Researcher: The target is a TIGR01244 family phosphatase from Alphaproteobacteria, and the site spans helices and neighbouring loops.

Target sequence: MSADTARLPAALRQVANGIFVSGQVLPEHVAALAEAGYTTIICNRPDHEAPGQPTAAEIEAEAGKQGIAFYFVPVGQAGITRDMVDTMQKALSEADGLVLAYCRSGARSAHMCTFARP

Starting minibinder: MSRKEIRRRLNRLFEFLLRKLNEVIKEEDDVRDSGLSDGDKRAILDVLVAIAQELIAANRAVRAALQ

Predicted starting complex, target first:
Amino acid sequence: MSADTARLPAALRQVANGIFVSGQVLPEHVAALAEAGYTTIICNRPDHEAPGQPTAAEIEAEAGKQGIAFYFVPVGQAGITRDMVDTMQKALSEADGLVLAYCRSGARSAHMCTFARP
Amino acid sequence: MSRKEIRRRLNRLFEFLLRKLNEVIKEEDDVRDSGLSDGDKRAILDVLVAIAQELIAANRAVRAALQ
Repeated sequence: MSADTARLPAALRQVANGIFVSGQVLPEHVAALAEAGYTTIICNRPDHEAPGQPTAAEIEAEAGKQGIAFYFVPVGQAGITRDMVDTMQKALSEADGLVLAYCRSGARSAHMCTFARP
Repeated sequence: MSRKEIRRRLNRLFEFLLRKLNEVIKEEDDVRDSGLSDGDKRAILDVLVAIAQELIAANRAVRAALQ
């Protein structure tokens, strides 16, 4: 008897070939993301946007346990900068599997990924 | 116009498109945090997403012209 698949982040959707976005990733989602073939997680959410929000460092630690590459490219109230676009382009180009980028709802991540991708 | 001048103009257009995308993102956040009904939020956000998609498409044209 197989166990049910672990839960995945809310609002998970594809925005480009091999590139997905979602709402907030929780520490308990990371193992399931690894099992699903994700090799890169990109956090576009600044720390402390909401009470109870896992920090980027907490998600990075869980990603490290699974061998998932982690990038912290927070999009705050100052918006997206050219340096952030450059970092996103590098992260997307270096991925060797599925990419998940997340923020609060996935919307900032979607705009960032689609603006930055080749 | 020289190749350097063309590249400078295209880079200015890139910066313009990025600024406009940031304006859309700010509006999206303001709408999400508003007291509007869920239906009104959805209607406004759908328009903002459509605008963002056009900015992204224009950015592809800028990037293609820079190559």

How do they meet?

Modeller: All structures and binding effects here are predictions, not experimental findings. The binder has 67 residues, so any higher number belongs to the target. On binder helix 1, Phe14, Leu18, Leu21 and Ile25 cover a patch around target Ile80, His111 and Phe115. Glu15 and Asp33 form salt bridges with Arg82 and Arg104 respectively. Helix 2 lies along Thr114, Phe115 and Arg117.

Researcher: With the start as the running best, does the F14A/I25V/R60E mutant hold the target more tightly?

Modeller: Seemingly not; its predicted grip loosens greatly, leaving no reliable pose. Phe14 originally rests against Arg82 and Phe115, and Ile25 against Ile80 and His111. Shrinking both may outweigh relieving the repulsion between Arg60 and Arg117.

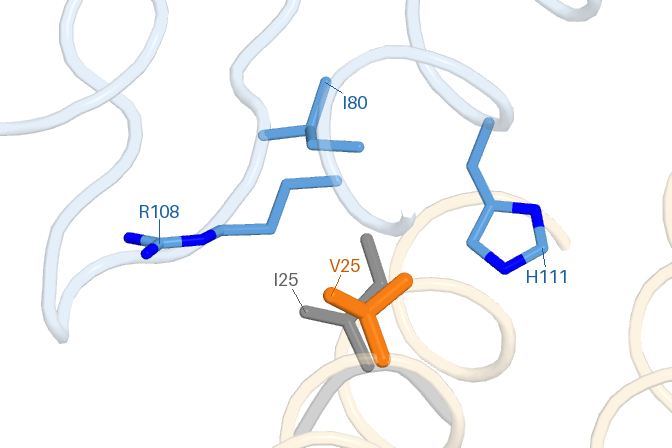
I25V beside target Ile80, Arg108 and His111, with the old side chain gray, the new one orange and target residues blue. The close-ups each come from a single predicted structure, whose polar contacts are dashed; the text counts only contacts that most of the models share.

Researcher: How would L21Y change engagement?

Modeller: It weakens predicted engagement sharply. Tyrosine keeps leucine's contacts with His111 and Phe115, reaches Ile80 and hydrogen-bonds to His111. However, Ile25 loses Ile80 and His111, and Phe14 loses Phe115, suggesting that the ring displaces its neighbours.

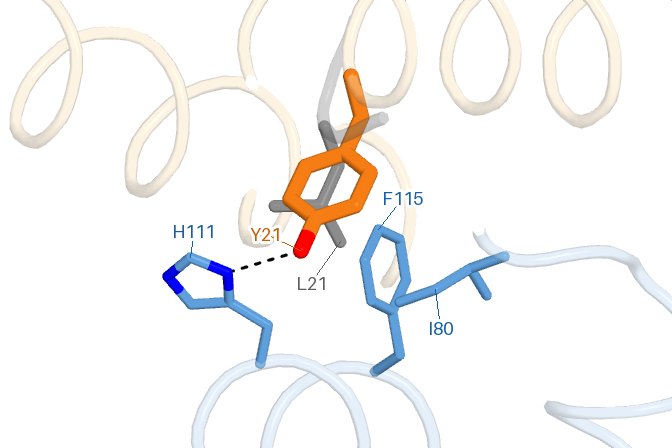
L21Y with target Ile80, His111 and Phe115.

Researcher: What is the expected effect of F14L/L21H/R32F?

Modeller: Greatly diminished binding is expected, with no dependable placement. Arg32 only grazes Ser105 and Ala107, whereas Phe14 and Leu21 both meet Phe115, so disturbing that hydrophobic cluster is one possible cause.

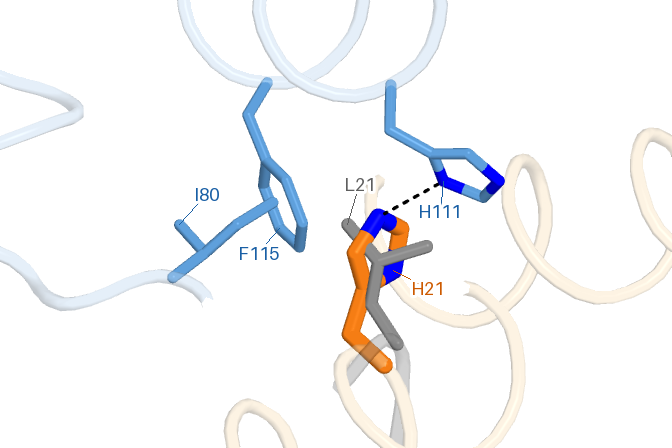
L21H with target Ile80, His111 and Phe115.

Researcher: Does D33E/N59Y/R60Y leave binding unchanged?

Modeller: No, predicted binding falls steeply, and the pose is uncertain. The changes lengthen Arg104's salt-bridge partner and put large rings near Phe115 and Arg117; their effects cannot be separated.

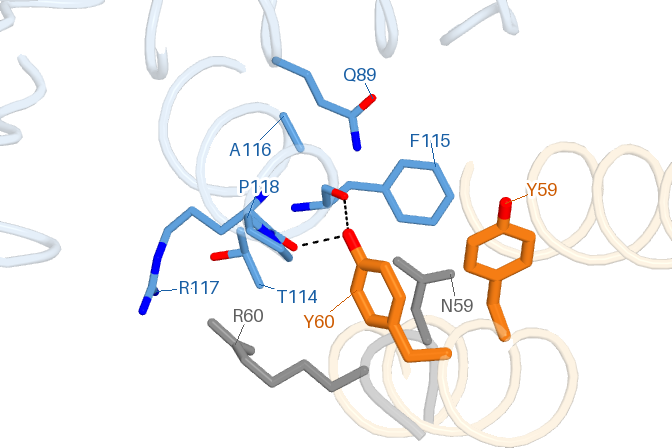
N59Y and R60Y with target Thr114, Phe115 and Arg117.

Researcher: Is N59F expected to increase affinity?

Modeller: No; a large decrease is expected. Phenylalanine still touches Phe115 but lacks asparagine's hydrogen bond to its backbone. Leu21 also loses His111, and Arg63 its bond to Arg117, so the ring's bulk may shift the fit.

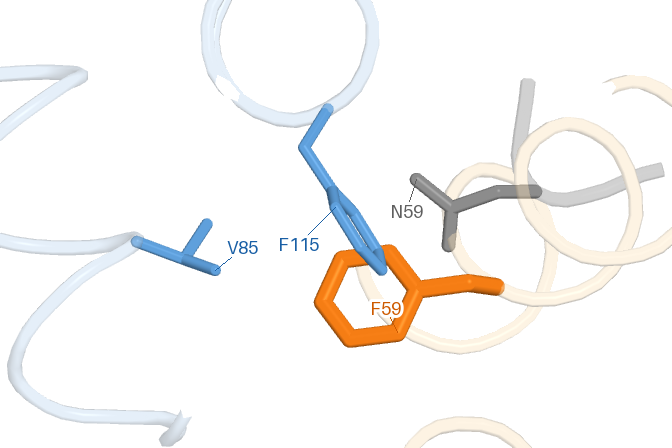
N59F with target Val85 and Phe115.

Researcher: Does I25N/N59W/R63F hold on more tightly?

Modeller: Seemingly not; the modelled grip is far looser, with no convincing pose. A polar group replaces Ile25 beside Ile80, while aromatics replace side chains that bond to the backbone around Phe115. Any of these could contribute.

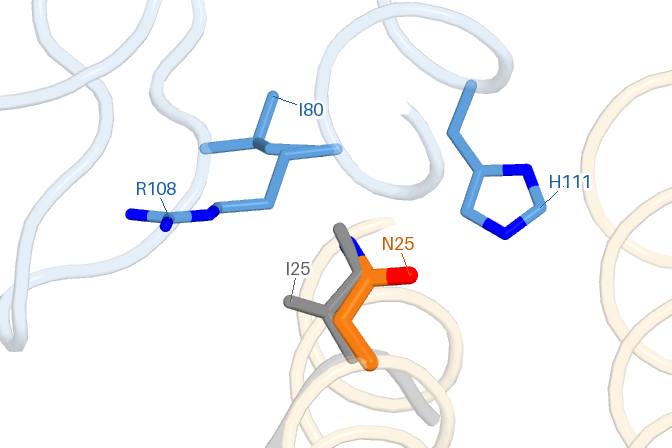
I25N with target Ile80, Arg108 and His111.

Researcher: How would L21I alter engagement?

Modeller: It weakens engagement in the prediction. Isoleucine meets His111 and Phe115 just as leucine does, so the contacts don't explain the drop. Branching nearer the backbone may suit this helical position less well.

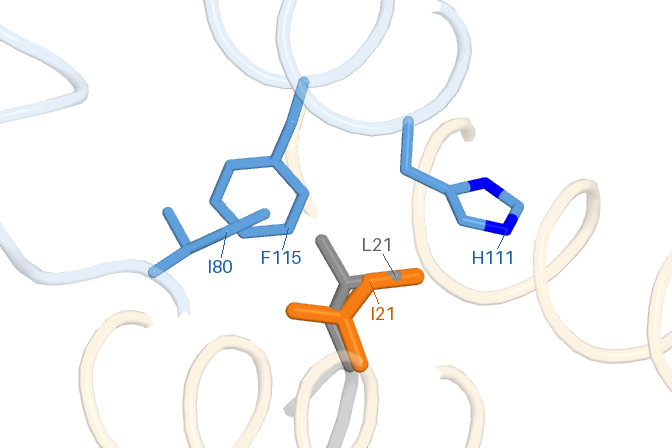
L21I with target Ile80, His111 and Phe115.

Researcher: What should I expect from E28A/R32S/R63S?

Modeller: It is expected to diminish binding greatly, and no clear pose emerges. All three side chains shorten, probably sacrificing Glu28's hydrogen bond to His111 and Arg63's bonds to the backbone of Phe115 and Arg117.

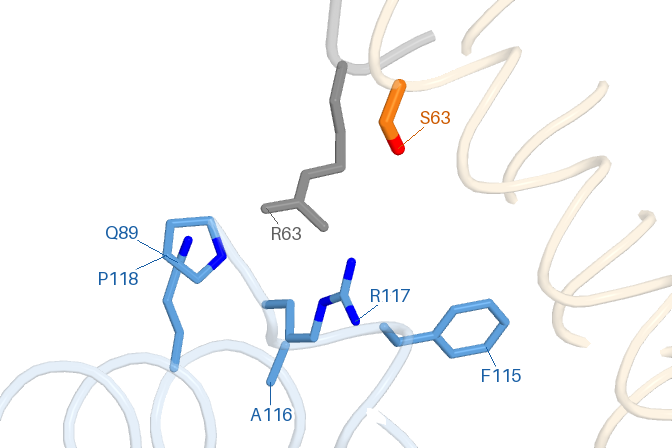
R63S with target Gln89, Phe115 and Arg117.

Researcher: Does N22L leave binding unchanged?

Modeller: Yes, predicted binding is about the same, and the change is not kept. Leucine stays against Gly79 and Ile80 without asparagine's bond to the Ile80 backbone. That bond may be dispensable, or offset by gains such as Asn11 bonding to Arg82.

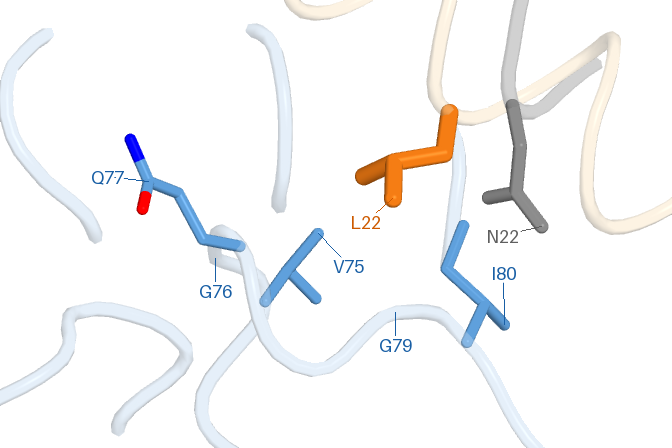
N22L with target Gly79 and Ile80.

Researcher: Is R63W expected to increase affinity?

Modeller: No; little change is expected, so Arg63 stays. Tryptophan trades the backbone bonds at Phe115 and Arg117 for contact with Gln89 and Pro118, apparently an even exchange.

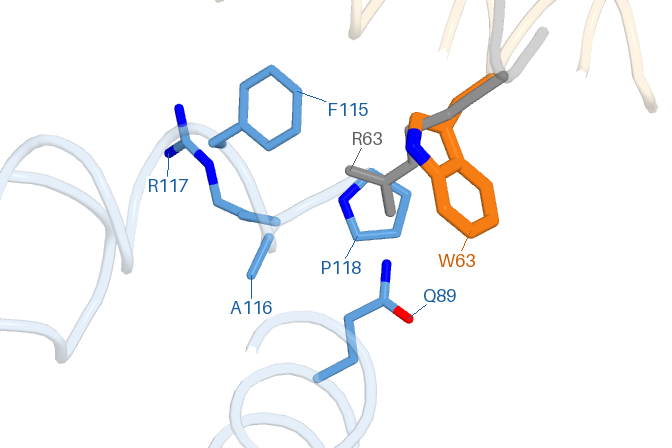
R63W with target Gln89, Phe115, Arg117 and Pro118.

Researcher: Does E28R grip the target more tightly?

Modeller: Seemingly not; its predicted hold is much weaker, and it cannot be placed reliably. Glu28 lies against His111 and hydrogen-bonds to it. Arginine, longer and positive, probably cannot fill that role.

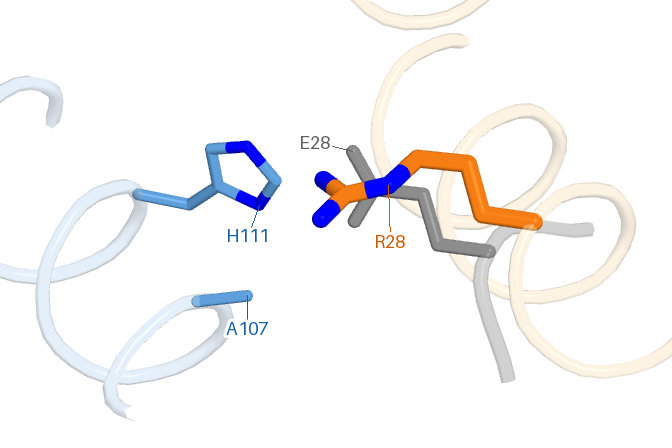
E28R with target Ala107 and His111.

Researcher: How would N59R affect engagement?

Modeller: It greatly weakens modelled engagement, with no trustworthy pose. Compact asparagine fits against Phe115 and bonds to its backbone; a long, charged side chain may be hard to accommodate there.

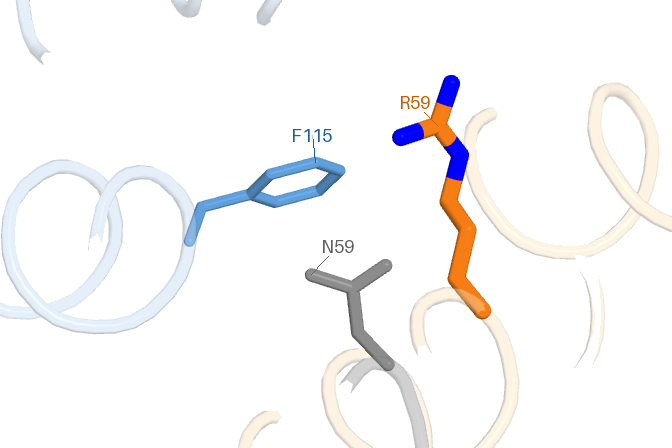
N59R with target Phe115.

Researcher: What is the expected effect of L17S/R60V/R63Q?

Modeller: Diminished binding is expected. Position 17 has no lasting target contact either way. Val60 removes a positive charge near Arg117, but it and Gln63 only skim the target. The backbone bonds from Arg63 and Asn59 disappear, which may contribute.

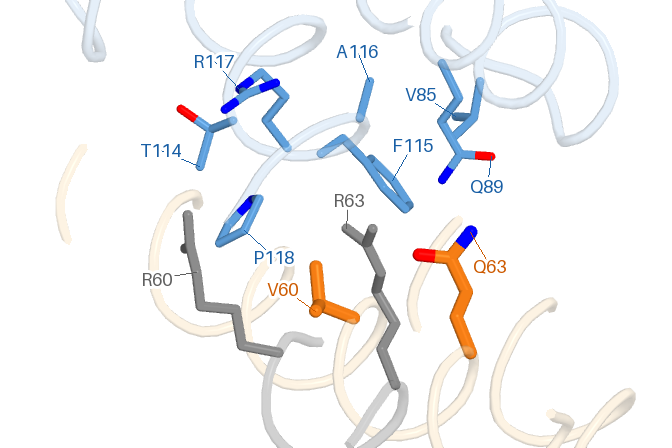
R60V and R63Q with target Val85, Gln89, Phe115 and Arg117.

Researcher: Does E28L leave binding unchanged?

Modeller: No, computed binding drops heavily, without a credible pose. Leucine cannot hydrogen-bond to His111. Together with the arginine result, this suggests that the site prefers an acidic hydrogen-bond acceptor.

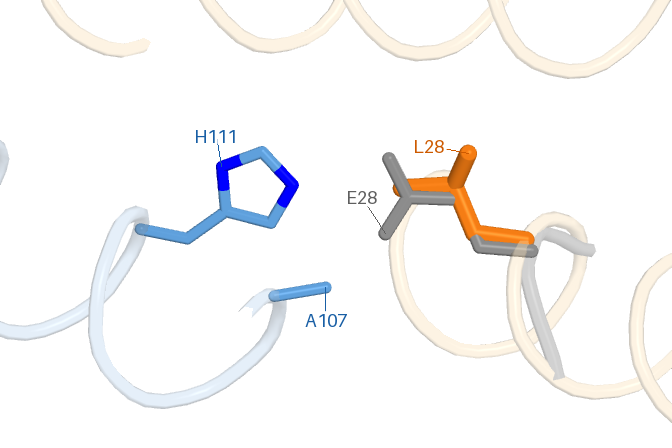
E28L, laid onto the earlier design's pose, with target Ala107 and His111.

Researcher: Is A52W expected to raise affinity?

Modeller: No; a decrease is expected. Alanine hardly reaches His111, while tryptophan lies against it and adds a hydrogen bond. Leu21 loses its His111 contact, but the contacts alone don't explain the outcome; the large ring may fit awkwardly.

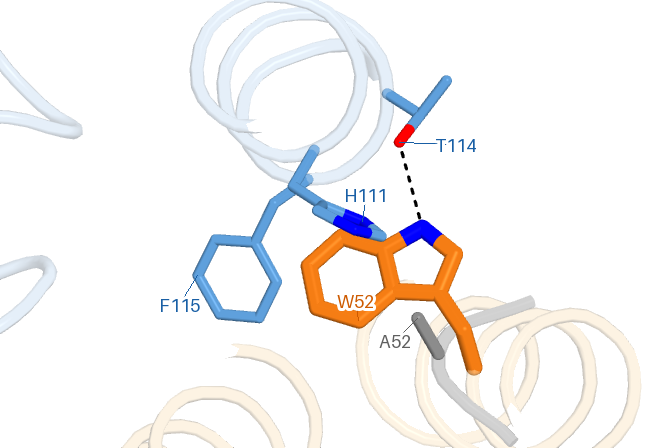
A52W with target His111, Thr114 and Phe115.

Researcher: Does V49D hold on more tightly?

Modeller: Seemingly yes; predicted binding improves, and this mutant becomes the running best. Val49, on helix 2, makes no lasting target contact, while aspartate just brushes His111. Ile56 gains contact with His111, Asn11 bonds to Arg82, and Arg60 to the Thr114 backbone. Meanwhile Leu21 loses His111, and Asn59 and Arg63 lose their bonds to the Phe115 backbone. An acid near the histidine may help seat the helix differently.

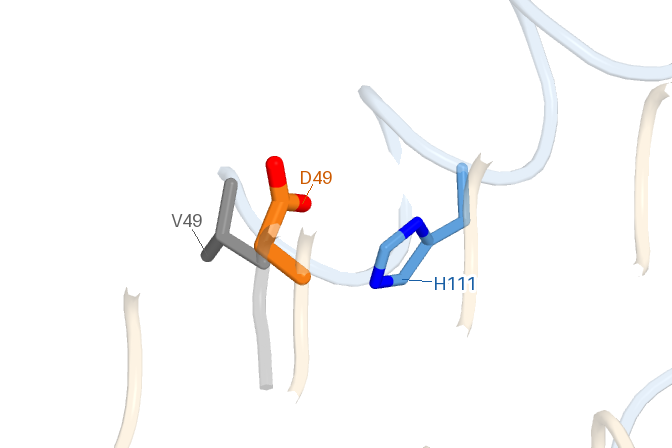
V49D with target His111.

Researcher: How would D49Q/Q53Y/R60F change that design's engagement?

Modeller: It weakens predicted engagement sharply. Positions 49 and 53 lose their light target contacts. Phe60 touches Arg117 but cannot reproduce Arg60's bonds to the backbone of Thr114, Phe115, Arg117 and Pro118. Arg63 also loses the salt bridge to Asp86 and bond to Gln89 that it makes in the running best. Losing this polar network plausibly matters, though no change is isolated.

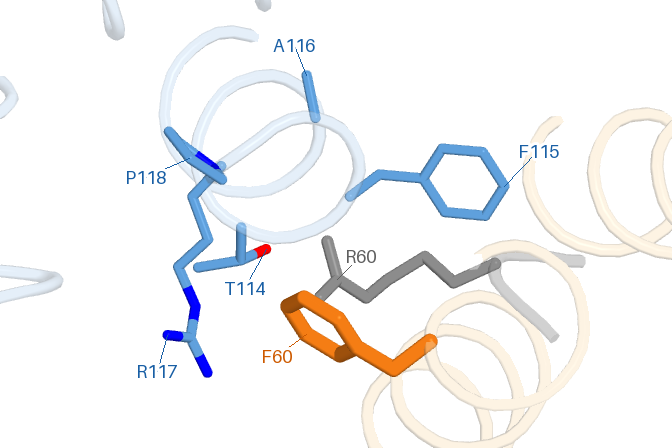
R60F with target Thr114, Phe115, Arg117 and Pro118.

Researcher: What is the expected effect of R42K/Q53N/N59L?

Modeller: It is expected to enhance binding, and all three changes join Asp49 in the running best. Position 42 stays off the interface, Asn53 grazes Thr114 but no longer His111, and Leu59 keeps asparagine's contact with Phe115, while Leu18 loses its own. With Asn59's backbone bond already gone, leucine may suit that ring better without an aromatic's bulk, but no single change can take the credit.

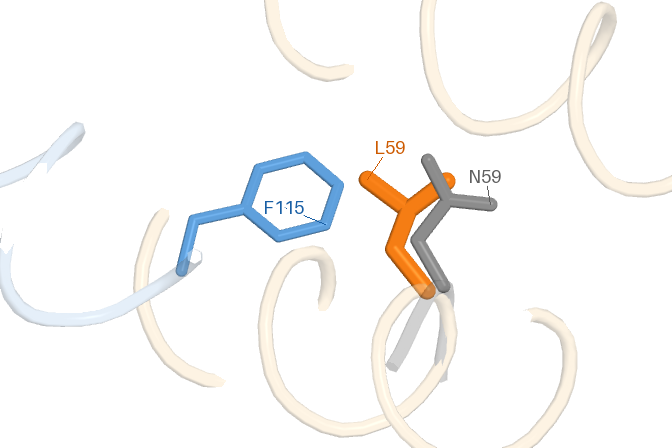
N59L with target Phe115.

Researcher: Which design is best overall?

Modeller: R42K/V49D/Q53N/N59L, which is predicted to bind far better than the start and has a confidently modelled interface.

Final sequence: MSRKEIRRRLNRLFEFLLRKLNEVIKEEDDVRDSGLSDGDKKAILDVLDAIANELIAALRAVRAALQ

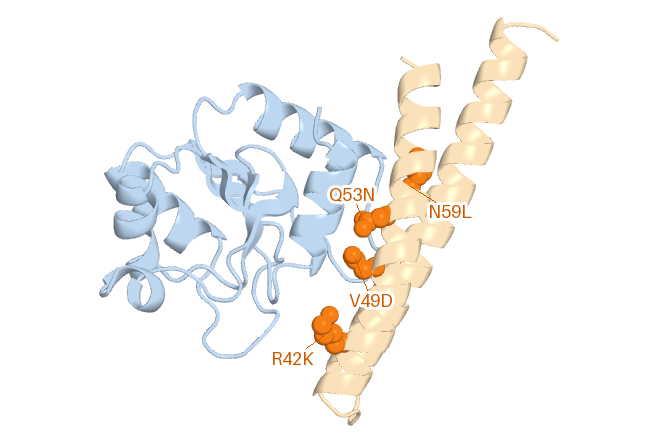
The final complex, with the target pale blue, the binder pale orange and side chains differing from the start as orange spheres.

Researcher: What does this target want from a binder?

Modeller: The predictions favor hydrophobic cover over target Ile80, His111 and Phe115, supplied by binder Phe14, Leu18, Leu21, Ile25, Ile56 and Leu59. Near His111, they favor Glu28 as a hydrogen-bond partner and aspartate at 49. Around the rim, the best design pairs Asn11 and Glu15 with Arg82, Asp33 with Arg104, Arg60 with the backbone of Phe115 and Arg117, and Arg63 with Asp86 and Gln89. Many of these positions are never changed alone, so their individual worth is uncertain.

The starting design tolerates leucine at 22 or tryptophan at 63. In that same background, the predictions disfavor tyrosine or isoleucine at 21, arginine or leucine at 28, tryptophan at 52, and phenylalanine or arginine at 59. Around His111 and Phe115, they favor a close fit over added bulk, even when the larger side chain brings a new hydrogen bond.